User: The target is Virulence factor domain-containing protein: MAEITVVYWRDIPAQVIVGKGRRGSKAVLPERFEQAIDRCAMKIGAKDSDAYLSEWRKVPSGTAEGDPDAVAKETAERLDSEHGPDVIRVLIANDGWAKSA

The starting binder is this nanobody, numbered sequentially along its chain: QVQLVESGGGLVQAGGSLRLSCAASGRTSGIISLGWFRRAPGKEREFVATIRVRTGRTFYTDSVKGRFTISRDHAKNTVSLQMNSLRPEDTAVYYCAASETAAGRTNPEEIDYWGQGTRVTVSA

Here is the predicted structure of the unmutated complex.
Amino acid sequence: MAEITVVYWRDIPAQVIVGKGRRGSKAVLPERFEQAIDRCAMKIGAKDSDAYLSEWRKVPSGTAEGDPDAVAKETAERLDSEHGPDVIRVLIANDGWAKSA
Amino acid sequence: QVQLVESGGGLVQAGGSLRLSCAASGRTSGIISLGWFRRAPGKEREFVATIRVRTGRTFYTDSVKGRFTISRDHAKNTVSLQMNSLRPEDTAVYYCAASETAAGRTNPEEIDYWGQGTRVTVSA
């Protein structure tokens, strides 16, 4: 069983990591995700401030069996499909935050 | 898998300028950010500047804002640090750093690759 970690800026996903540290398997979400994060940072005036840098977070997201590279890719694809253009637009409008659940 | 080689360090008088360069080689396609850290004598490594490869967005520690400029050249595998208005407190070994993790925090533990460092000495 390998640990799944999703890297977010606020509530926008950017990367999946499966396993530990530098040797973990990594899958980066499509570029539009970091471009959305960048838009939020510009909007709130945080483009080169501690606020931008401090909002990155690693979120434990369960475990999985199987090839770590495949798990990372499949998790990134699922996150991509869950965050279509409309979902991303709402996140940007809310400064990178999902609404309260 | 990624090697980072710094150059451009040296001795300079306060108020002067230096330009550091870092060449990245090897399997660089996974690099998400490139940047610079520094270690002054007797101190821990501290963040100086970083650039996000995919967006070109730059970030600086407060003490260097307005004086230092990080840039990536057209080749995308080389990062430079233009250091202007240097002060004696900028004296340190400067390390090129690269991360394959999207988290943009300034923690050295999140850095995947380090260069060997280049010494910058700023005399009064």

Model: Every structure and binding outcome discussed here is computed, not measured.

User: Do the binder substitutions I32->L and T58->S make association with the target less stable?

Model: No, predicted association becomes more stable, and both carry forward. In CDR1, L32 rests against target V28, which I32 only grazes, while S58 in CDR2 gives up a faint contact with target K47. Leucine's shape may suit the valine better, though the two substitutions are not separated.

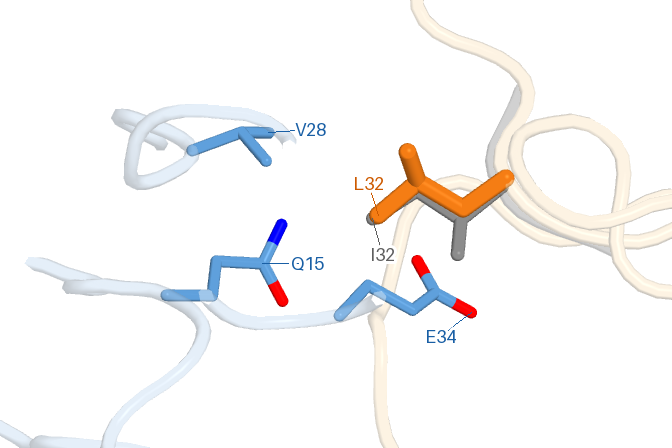
Binder I32->L near target Q15, V28 and E34, with the old side chain gray, the new one orange and target residues blue. In every panel, a dashed line is a polar contact in that particular model; a bond that most other predictions lack is treated as absent in the text.

User: Are L32->A, R105->F and E109->K tolerated without loss of affinity?

Model: No, predicted affinity is lost, so the candidate is dropped. The short A32 no longer reaches target V28. In CDR3, F105 only brushes target L53, and position 109 stays at the fringe of target R22, now with a like charge. Lost packing or repulsion could contribute.

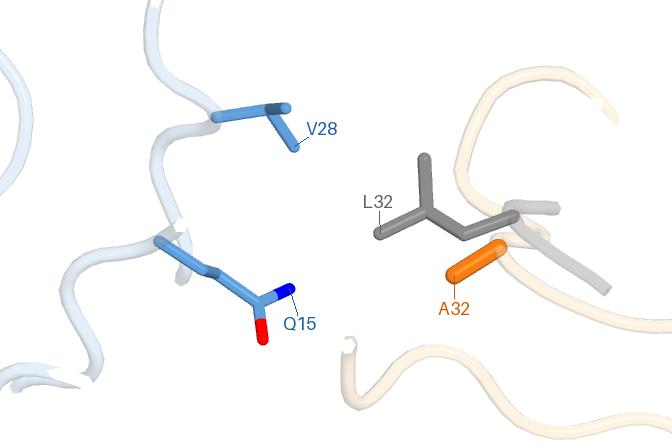
Binder L32->A near target Q15 and V28.

User: Is the candidate with R52->H and F59->H an improvement or a regression over the best design so far?

Model: A large regression in predicted binding. In CDR2, H52 still touches target E34, but the shorter, mostly neutral histidine loses arginine's salt bridge, a plausible cause. H59 keeps contact with target S49 and Y52 and adds L53. Farther away, binder A102 and A103 lose their hold on target Q15 and W56.

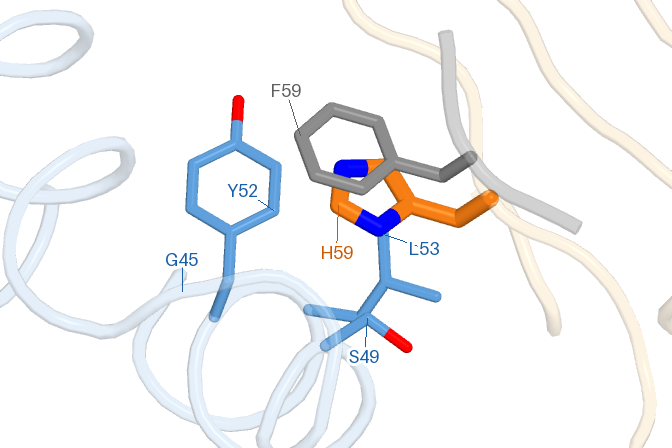
Binder F59->H beside target S49, Y52 and L53.

User: Do A102->V and R105->F make the association less stable?

Model: No, modelled stability is about the same, and neither is kept. V102 retains alanine's backbone hydrogen bond to target Q15 and extends its packing to target V7 and A14. F105 lies against target Y52 and L53, where arginine has no steady contact. These extra contacts bring no evident gain.

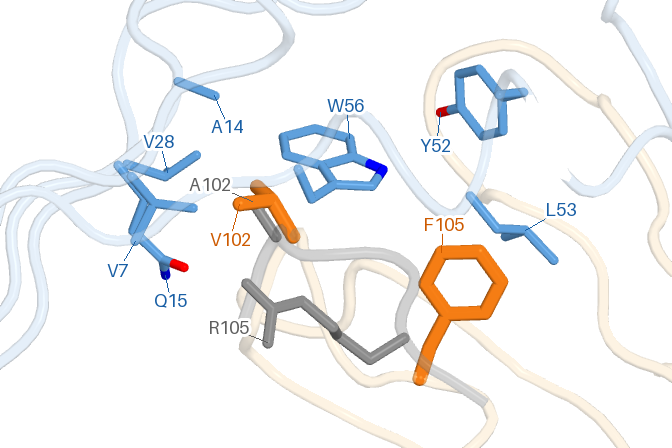
Binder A102->V and R105->F with target V7, A14, Q15, Y52, L53 and W56.

User: Are R57->I, F59->W, T101->L and A103->M tolerated without loss of affinity?

Model: No, computed affinity falls sharply. Binder I57 loses the salt bridge to target D38 and the contact with M42, while W59 keeps target Y52 but not S49. L101 gains target K26, and M103 reaches beyond target W56 to V7 and K58. The added nonpolar bulk apparently cannot replace the lost charge pair.

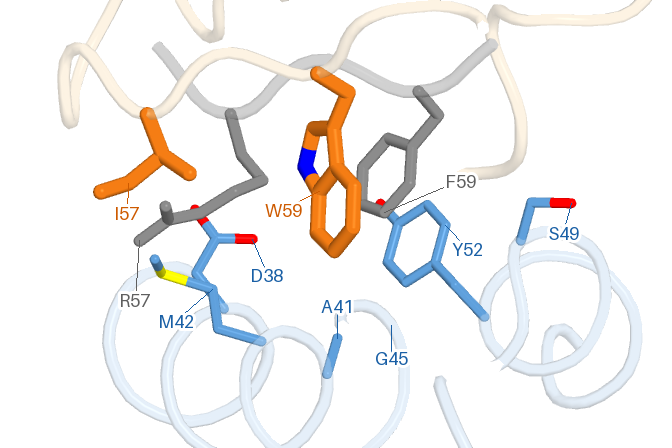
Binder F59->W and R57->I near target D38, M42, S49 and Y52.

User: Do T55->I, A102->V and A103->D amount to an improvement or a regression?

Model: Neither; predicted binding is on par, and the best design so far stands. In CDR2, I55 adds target Q35 to threonine's contacts with E34 and D38. V102 again reaches target V7 and A14, and D103 stays against target W56. Binder F59 slips off target S49 and Y52, perhaps offsetting the gains.

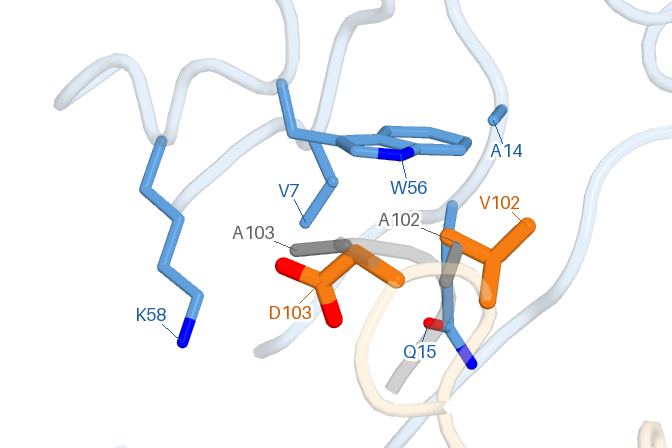
Binder A102->V and A103->D among target V7, A14, Q15, W56 and K58.

User: Do V53->T, T55->I, T101->H and A103->D destabilize the complex?

Model: No, it is predicted to be more stable, and all four carry forward. I55 spans target E34, Q35 and D38. H101 settles against target R22 and K26, where threonine has only fleeting contacts, and D103 adds a backbone hydrogen bond to target W56. Binder R54 and E100 gain salt bridges to target E34 and K26, respectively. Position 53 has no steady contact before or after, so any effect there is probably indirect.

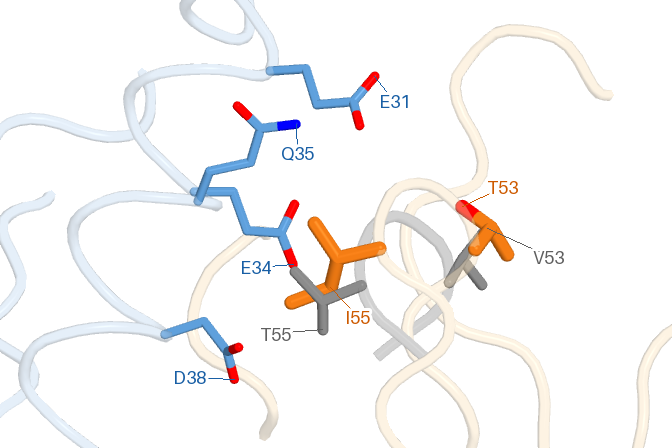
Binder T55->I and V53->T with target E31, E34, Q35 and D38.

User: Can the binder take L32->I, R57->L and A102->Y without losing affinity?

Model: No, expected affinity drops steeply. I32 still meets target V28, but binder L57 trades target D38 and M42 for Y52, losing the salt bridge. Y102 gains a hydrogen bond to target E34, yet binder D103 leaves target W56, possibly crowded out by the large ring.

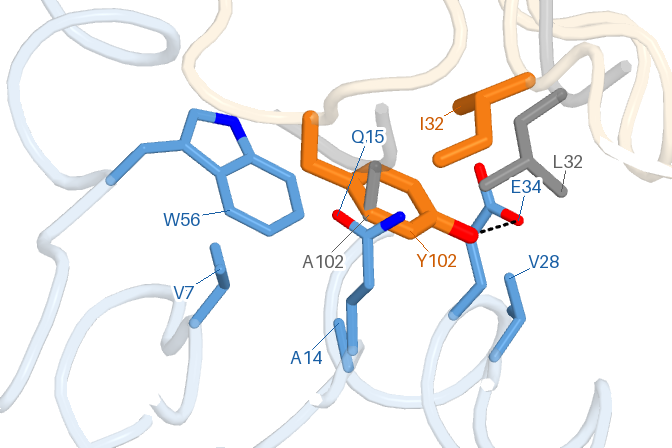
Binder A102->Y and L32->I near target A14, Q15, V28, E34 and W56.

User: Is the candidate with A102->V, G104->S and E110->D a step forward or back?

Model: Neither; its modelled binding matches the best design so far, which stays. V102 adds target V7 and A14, S104 skims target L53 as glycine does, and D110 preserves the backbone hydrogen bond to target R22. Binder D103 gains target V7 but loses its hydrogen bond to W56.

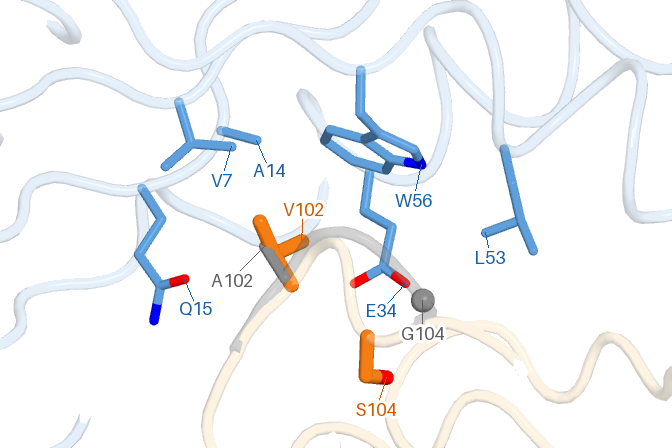
Binder A102->V and G104->S with target V7, A14, Q15, L53 and W56.

User: Do R52->K, R57->Y, F59->E and E109->R make the association less stable?

Model: Yes, far less stable in the prediction. Binder positions 52 and 57 lose their salt bridges to target E34 and D38, even though K52 remains positive. Y57 meets target Y52 instead, E59 loses the aromatic packing against target S49 and Y52, and position 109 remains marginal. The disruption in CDR2 is the likely cause.

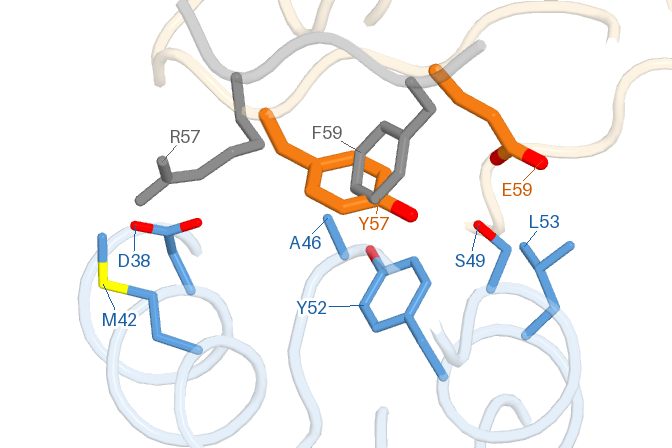
Binder R57->Y and F59->E near target D38, M42, S49, Y52 and L53.

User: Are I55->H, R57->V, H101->E and A102->G tolerated?

Model: No, much predicted affinity is lost. Binder V57 touches target D38 without pairing charges, H55 shifts from target D38 toward E31, and binder R54 loses its bridge to target E34. G102 keeps its backbone bond but has no side chain for target Q15 and W56. New bridges from E101 to target R22 and K58 apparently cannot compensate.

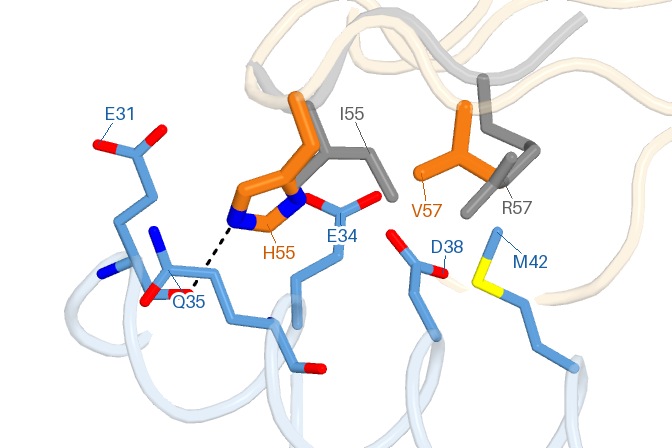
Binder I55->H and R57->V along target E31, E34, Q35, D38 and M42.

User: Are R54->K, E100->D, D103->S and E109->L an improvement or a regression?

Model: A large regression in computed binding. K54 loses arginine's hydrogen bond to the target L29 backbone, its packing against E31 and its bridge to E34. Arginine's broad, branched tip can serve several partners, which may explain the fall. D100 retains glutamate's contacts, S103 loses the backbone bond to target W56, and L109 gains one to target R22.

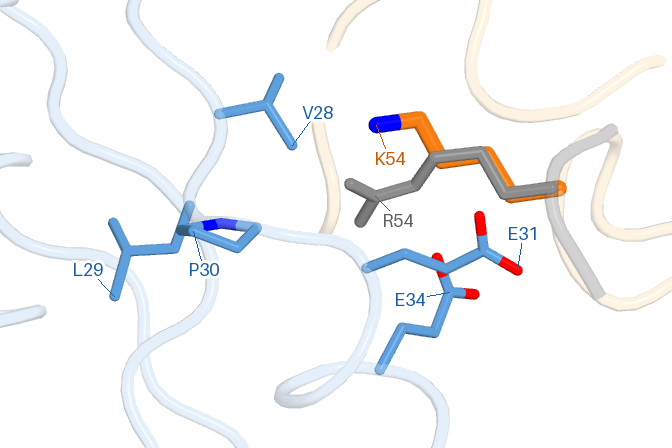
Binder R54->K beside target V28, L29, E31 and E34.

User: Do E100->D, H101->E and D103->W weaken the association?

Model: Yes, predicted association becomes less stable. D100 keeps the same partners, while E101 leaves target R22 and bridges to target K26 and K58. W103 spreads over the target's W56, R57 and K58 but loses the backbone bond to W56. With gains and losses mixed, the contacts give no clear explanation.

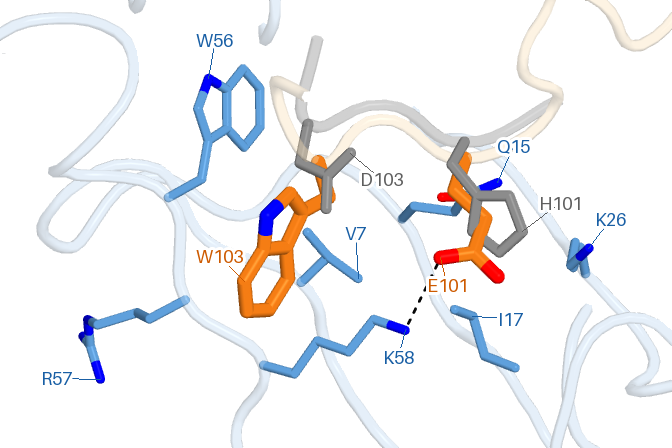
Binder H101->E and D103->W near target I17, K26, W56, R57 and K58.

User: Are H101->D, G104->S and R105->F tolerated without loss of affinity?

Model: Yes, and predicted affinity even improves, so all three carry forward. D101 turns histidine's packing into salt bridges with target R22 and K26. F105 covers target S49, Y52 and L53, where arginine only grazes L53, and S104 remains peripheral. Binder D103 gains a bridge to target K58, while binder E100 lets go of target K26. Earlier candidates with F105 or S104 show no gain, which suggests that D101 or the combination matters.

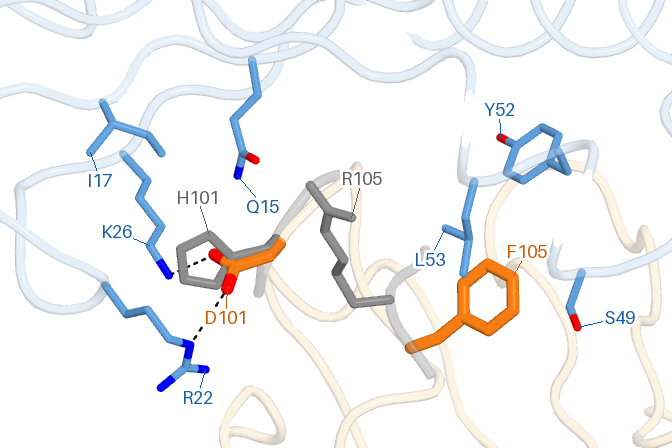
Binder H101->D and R105->F with target R22, K26, S49, Y52 and L53.

User: Is the candidate with L32->I, E100->A and E110->D an improvement or a regression?

Model: Neither; it is predicted to bind on par and is not adopted. I32 loosens from target V28, while D110 adds a salt bridge to target R22. A100 keeps the backbone bond to target Q15, suggesting that the glutamate side chain is dispensable here.

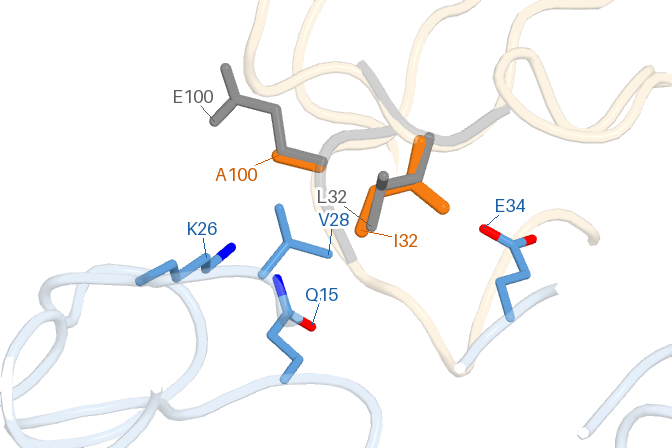
Binder L32->I and E100->A near target Q15, K26, V28 and E34.

User: Do L32->A, A102->V and E110->D make the association less stable?

Model: No, computed stability is about the same, and the best design so far stays. A32 loses target V28, and binder R54 loses its bridge to target E34. V102 adds target V7 and D110 bridges to target R22, so the changes may cancel.

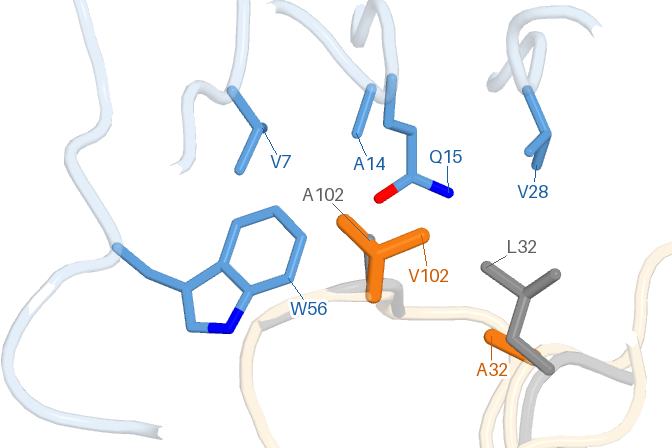
Binder A102->V and L32->A with target V7, A14, Q15, V28 and W56.

User: Which design is best overall, and what does this target want from a binder?

Model: The best carries I32->L, V53->T, T55->I, T58->S, T101->D, A103->D, G104->S and R105->F. Its modelled interface is confident, and it is predicted to bind far better than the start.

Its sequence is: QVQLVESGGGLVQAGGSLRLSCAASGRTSGILSLGWFRRAPGKEREFVATIRTRIGRSFYTDSVKGRFTISRDHAKNTVSLQMNSLRPEDTAVYYCAASEDADSFTNPEEIDYWGQGTRVTVSA

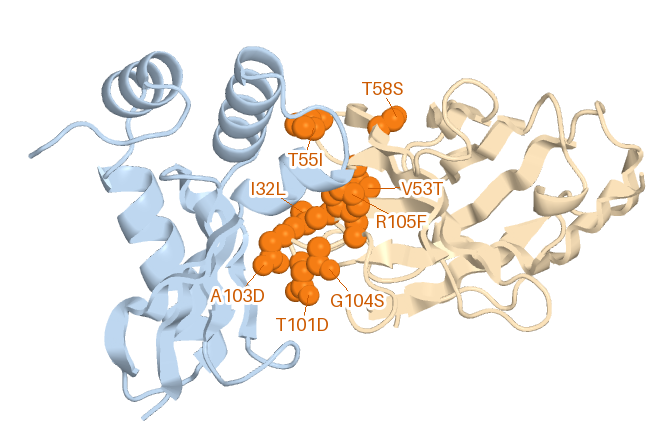
The whole final complex, with the target pale blue, the binder pale orange and side chains that differ from the start as orange spheres.

In CDR2, the predictions favor arginines at binder positions 52, 54 and 57, facing the acidic target helix that bears E31, E34 and D38, with isoleucine at 55 lying alongside. In CDR3 they favor the opposite charge: binder D101, D103 and D112 pair with the target's basic R22, K26 and K58.

Nonpolar side chains complete the fit. Binder F59 and F105 cover the target patch around S49, Y52 and L53. Alanine or valine suits binder position 102 beside target Q15 and W56, and the backbones of binder 100 and 102 hydrogen-bond to that Q15. Binder L32 meets target V28, though this position appears more forgiving.

Above all, the predictions argue against replacing the three arginines. Every candidate that does so fares far worse, even with lysine, although each also carries other substitutions. Tyrosine or glycine at binder 102, bulky residues at 103 and replacements for F59 likewise appear only in poorer candidates. Extra contacts alone do not reliably improve predicted binding; the favored designs add packing while keeping the CDR2 salt bridges intact.